The starting design was a nanobody (VHH) of 115 residues, modelled with all three CDR loops against a patch formed mainly by loops and helices of its target, a DUF2237 domain-containing protein. Every structure and outcome described here came from a prediction model, and none was measured experimentally.

Target sequence: MSDDHDDRNVRGEPLSPCCSEPPTGYLRDGCCRHVEEDLGRHEVCAVVTQEFLEYSREQGNDLVTPRPELEFPGLHPGDRWCLCIGRWLEAKEEGVAPPVDLSATNEAVLETVEMETLEAYAAED

Starting nanobody sequence: QLQLVESGGGLVQAGGSMRLSCAASRNIRNYAMGWHRQAPGKQRELVAKIFYGVTDYADSVKGRFTISRDNTKNTVYLQMNSLKVEDTAVYYCAAADPPPILFYWGQGTQVTVSS

Residues are numbered sequentially along each chain, without an antibody numbering scheme. The target's Leu39 lay among the binder's Ala32, Lys49, Ala96 and Phe103, and Lys49 also hydrogen-bonded to the backbone of the loop carrying that leucine. In CDR1, Arg29 formed a salt bridge with target Glu90, and Asn30 hydrogen-bonded to target Gln59 and Arg87. Phe51, Tyr52 and Val54 of CDR2 covered the target's surface from Cys84 to Glu90, while CDR3 residues Pro98 to Ile101 made largely nonpolar contacts.

Each round tested an edit on the current lead, the best-ranked design up to that point.

## Round 1: A95H

A95H, at the base of CDR3, ranked far worse than the starting design. Ala95 had only grazed target Leu39, and with histidine the model could not place the binder reliably. So little direct contact was at stake that the likelier cause was a lack of room for a bulky, polar ring.

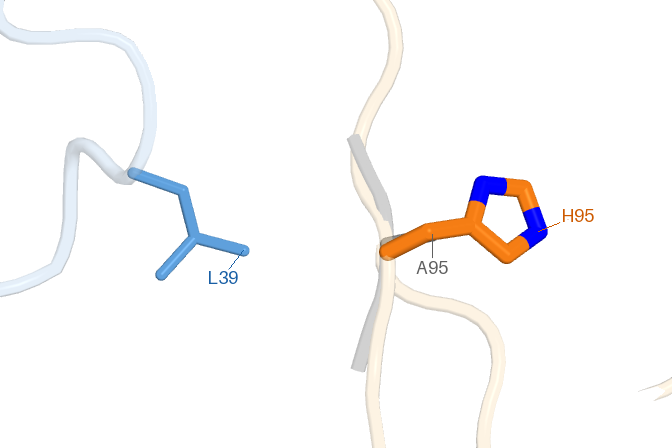
A95H near target Leu39, with the old side chain in gray, the new one in orange and the target's residues in blue. Throughout, dashed lines are the polar contacts of just the one model drawn; the discussion ignores those that don't recur across predictions.

## Round 2: V54A

The CDR2 edit V54A was a predicted loss. Valine had rested against target Ile85 and Thr112, whereas alanine reached only Ile85. Binder Tyr52 gained packing against target Arg87, but this apparently did not make up for the nonpolar surface removed with valine's branches.

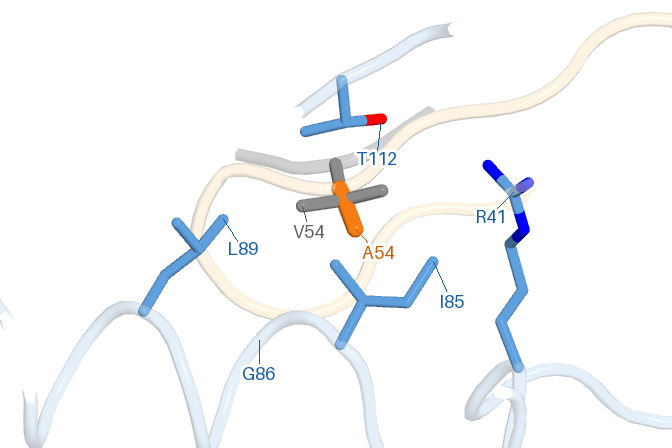
V54A among target Arg41, Ile85, Gly86, Leu89 and Thr112.

## Round 3: D56Q

With D56Q, also in CDR2, the ranking was essentially unchanged. Asp56 had sat near the similarly negative Glu111 of the target. Glutamine hydrogen-bonded to that glutamate and leaned against target Arg41. These contacts looked more favorable, so they did not explain the tie, and the starting design remained the current lead.

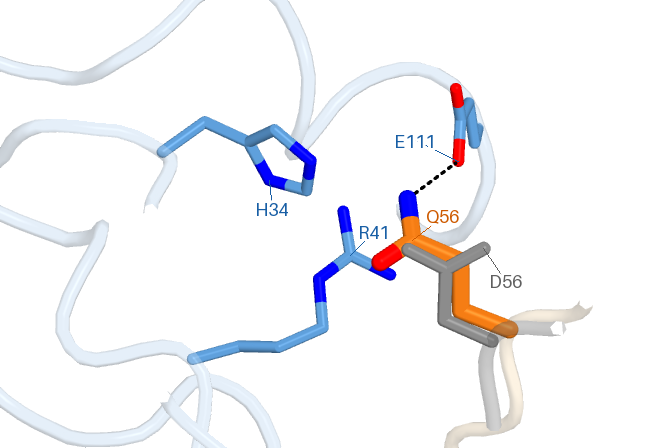
D56Q with target His34, Arg41 and Glu111.

## Round 4: N30W

N30W in CDR1 made the design far less likely to bind, by the model. Asn30 had lain against target Gly60 while hydrogen-bonding to the target's Gln59 backbone and Arg87. The variant had no dependable placement. A large indole probably could neither fit so close to the target's main chain nor reproduce the bonds of a small amide.

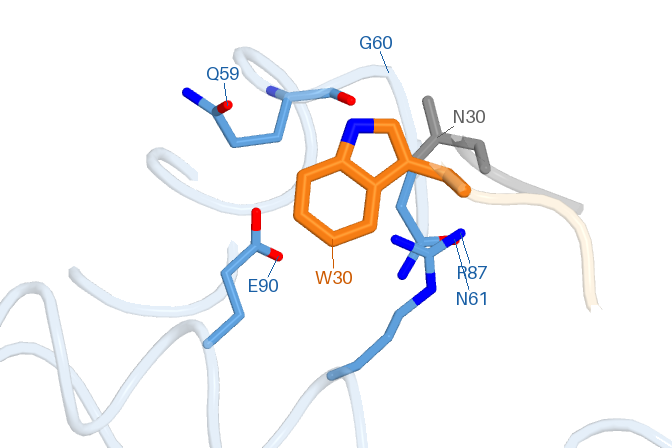
N30W laid onto the earlier design's pose, beside target Gln59, Gly60 and Arg87.

## Round 5: V54Y

V54Y in CDR2 underperformed the starting design in silico by a wide margin. Valine's fit against target Ile85 and Thr112 gave way to an uncertain complex. Together with the alanine result, this suggested a site of limited size, which alanine underfilled and tyrosine overcrowded.

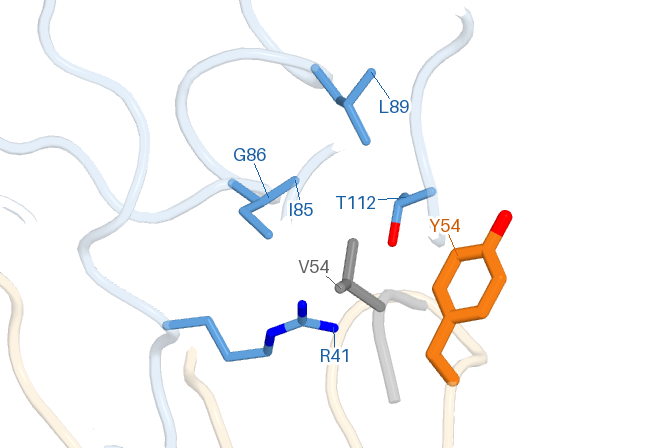
V54Y among target Arg41, Ile85, Gly86, Leu89 and Thr112.

## Round 6: P99L

The CDR3 edit P99L ranked better, and the variant became the current lead. Proline had touched target Leu63. Leucine instead met target Phe72, and its backbone hydrogen-bonded to target Arg28, although binder Pro98 lost contact with target Cys84. Replacing proline frees a backbone amide and relaxes the chain, which may have let the loop settle more favorably while staying hydrophobic.

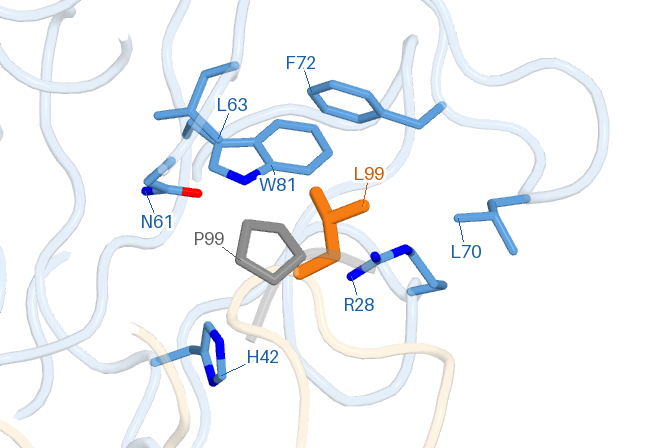
P99L with nearby target residues, including Arg28, Leu63 and Phe72.

## Round 7: Y52W

Y52W in CDR2 ranked worse than the current lead. Both tyrosine and tryptophan lay against Gly86 and Glu90 on a target helix, so the contacts alone did not account for the drop. Glycine leaves a flat patch on a helix for a ring to cover, and the larger indole may have matched it less well.

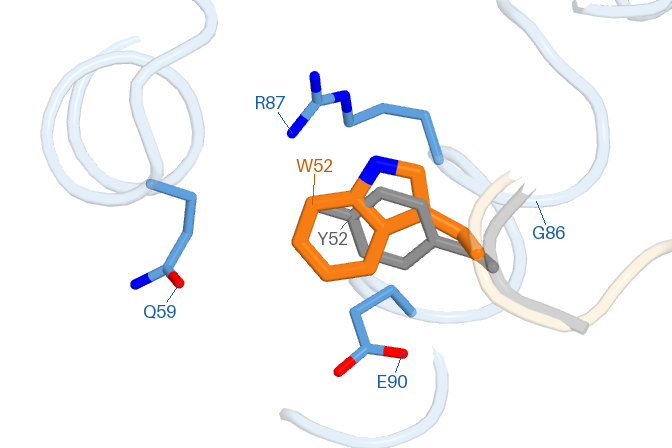
Y52W beside target Gln59, Gly86, Arg87 and Glu90.

## Round 8: I101W

I101W, in CDR3, brought a predicted loss. In the current lead, isoleucine touched target Leu70, whereas tryptophan reached target Arg28 and Trp81. Binder Asn30 gained a backbone hydrogen bond to target Arg87, but Leu99 lost its bond to target Arg28, and Val54 parted from target Ile85 and Thr112. Accommodating the indole seemed to shift the binder at the expense of contacts as distant as CDR2.

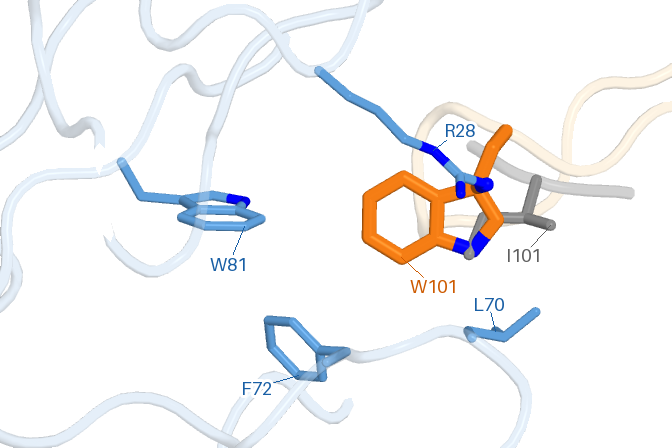
I101W with target Arg28, Leu70, Phe72 and Trp81.

## Round 9: A96L

A96L in CDR3 outperformed the current lead in silico by a large margin and was carried forward with P99L. Like alanine, leucine contacted target Leu39, and binder Pro98 regained its contact with target Cys84. The longer side chain probably filled space around Leu39, burying an existing hydrophobic partner more completely.

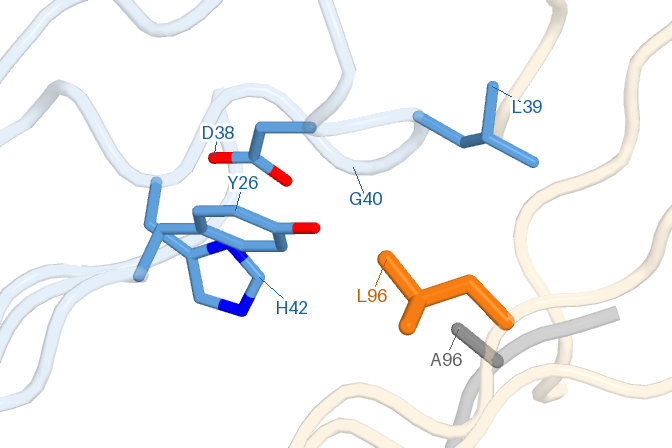
A96L among target Tyr26, Asp38, Leu39, Gly40 and His42.

## Round 10: P98D

P98D, further along CDR3, ranked about level with the current lead and was not kept. Proline had touched target Cys84 and made backbone hydrogen bonds to target Arg28 and His42. Aspartate retained the Arg28 bond, engaged His42 through packing and a hydrogen bond, and formed a salt bridge with target Arg87. The Cys84 contact disappeared, as did binder Leu99's bond to Arg28, so gains and losses may have cancelled.

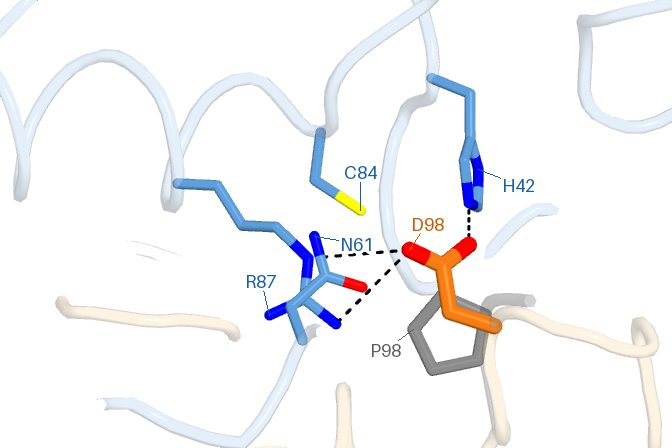
P98D with target His42, Asn61, Cys84 and Arg87.

## Round 11: Y52F

By the model, Y52F in CDR2 made the design more likely to bind, and it joined the current lead. Phenylalanine kept tyrosine's contacts with target Gly86, Arg87 and Glu90. Binder Lys49 was no longer close to the like-charged target Arg41, but binder Arg29 approached the like-charged target Arg87 and lost its packing against Gln59. These mixed changes offered no clear explanation. Given the tryptophan result, the site may have preferred a compact ring with no polar group to bury.

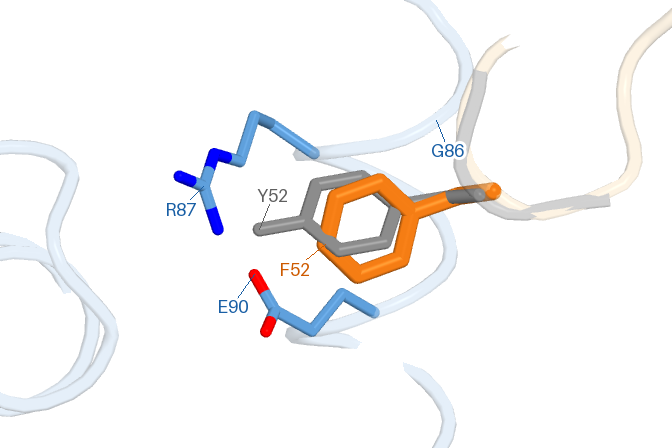
Y52F beside target Gly86, Arg87 and Glu90.

## Round 12: G34E

G34E, at the end of CDR1, produced a large predicted loss. Gly34 had been in marginal contact with target Leu39, and the variant could not be positioned with any certainty. Glutamate would have brought bulk next to that leucine and negative charge toward the target's Glu37 and Asp38, either of which could have been costly.

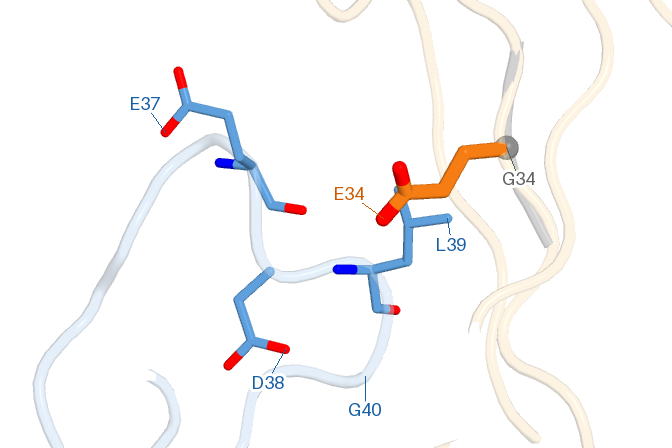
G34E laid onto the earlier design's pose, with target Glu37, Asp38, Leu39 and Gly40.

## Round 13: G53E

The CDR2 edit G53E made no appreciable difference to the ranking and was set aside. Glycine had no consistent partner on the target, and glutamate merely brushed target Leu89. The position probably lay at the rim of the interface, where a charged side chain could remain in water.

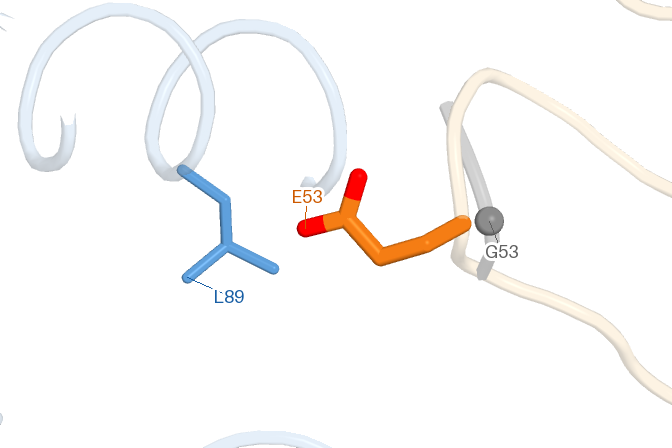
G53E near target Leu89.

## Round 14: G34N

G34N in CDR1 ranked far worse than the current lead. Where glycine had skimmed target Leu39, asparagine left the model without a trustworthy arrangement of the complex. Because asparagine is neutral and shorter than glutamate, charge alone could not explain both results at this position. A shortage of space was the simpler inference.

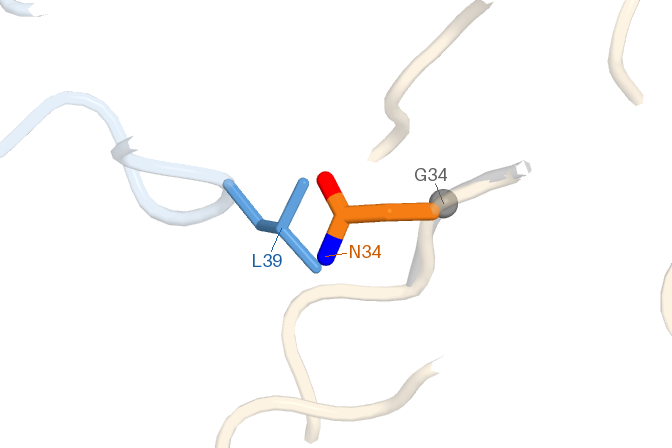
G34N laid onto the earlier design's pose, beside target Leu39.

## Round 15: F103H

F103H, late in CDR3, performed on a par with the current lead in silico and was not adopted. Phenylalanine had contacted target Tyr26 and Leu39. Histidine stayed against Tyr26 and hydrogen-bonded to it but no longer reached Leu39, while binder Lys49 again lay near target Arg41. The new polar bond may have roughly offset the lost hydrophobic contact and the closer positive charges.

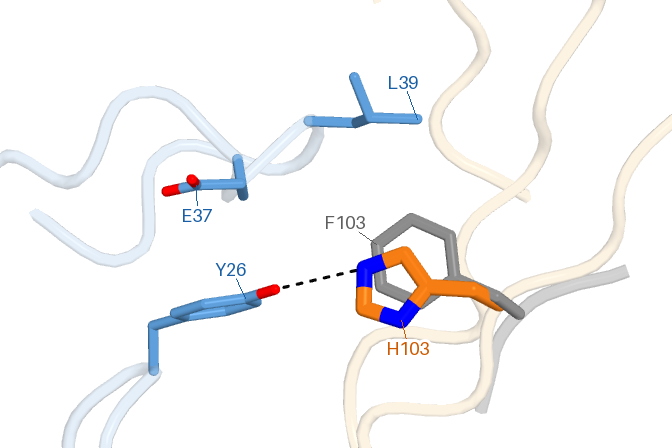
F103H with target Tyr26, Glu37 and Leu39.

## Round 16: L96M

L96M in CDR3 gave neither a clear predicted gain nor a loss, so leucine stayed. Methionine preserved the contact with target Leu39 and added target Tyr26, while binder Leu99 lost its backbone bond to target Arg28. Set beside alanine's much poorer showing, the tie suggested that hydrophobic volume mattered more here than exact shape.

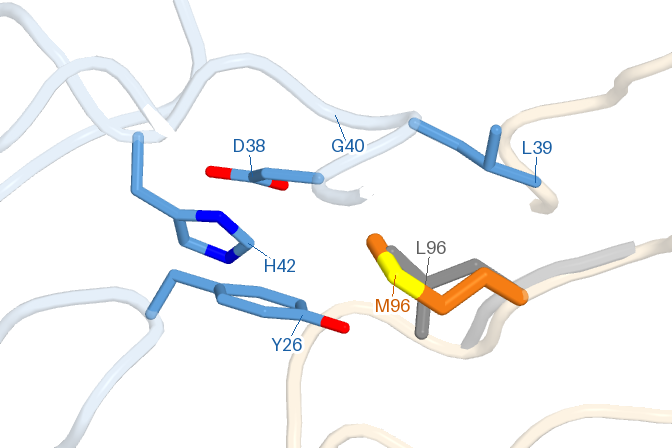
L96M among target Tyr26, Asp38, Leu39, Gly40 and His42.

## The final design and what the predictions favored

The best design overall carried Y52F/A96L/P99L. It ranked far better than the starting design, and its interface was predicted with confidence.

Final nanobody sequence: QLQLVESGGGLVQAGGSMRLSCAASRNIRNYAMGWHRQAPGKQRELVAKIFFGVTDYADSVKGRFTISRDNTKNTVYLQMNSLKVEDTAVYYCAALDPLPILFYWGQGTQVTVSS

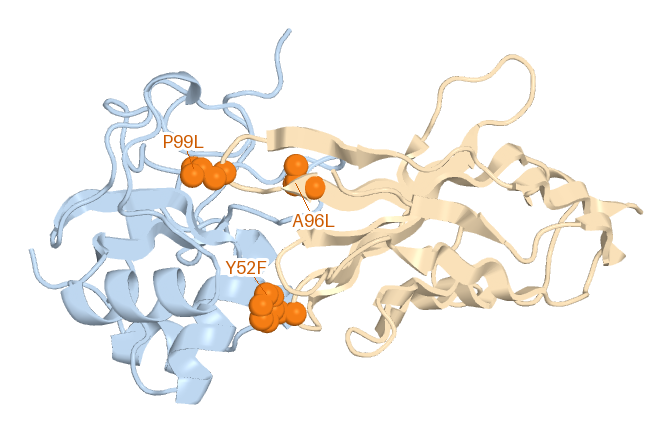
The whole final complex, with the target in pale blue, the binder in pale orange and the side chains of Y52F/A96L/P99L as orange spheres.

Above all, the predictions favored a close hydrophobic enclosure for target Leu39. Leucine or methionine suited binder position 96, supported by Ala32, Phe103 and Lys49, which also hydrogen-bonded to the target's loop backbone. Along the target helix from Ile85 to Glu90, they favored phenylalanine at binder position 52 and the modest, branched valine at 54. In CDR3, leucine was preferred to proline at 99, where it met target Phe72 and offered its backbone to target Arg28. In CDR1, the small polar Asn30 suited the space by target Gly60 and Arg87. Binder Arg29 and Phe51 also contacted the target in both the starting and final designs, but like Ala32 and Lys49 they were never varied.

The predictions disfavored bulk where space appeared tight: glutamate or asparagine in place of binder Gly34, histidine at 95, tyrosine at 54, and tryptophan at 30, 52 or 101. Trimming Val54 to alanine was also costly. Polar edits at 53, 56, 98 and 103 were tolerated but brought no advantage, even when they added a hydrogen bond or salt bridge. Among the variants tried, gains in predicted binding came from nonpolar side chains sized to their sites.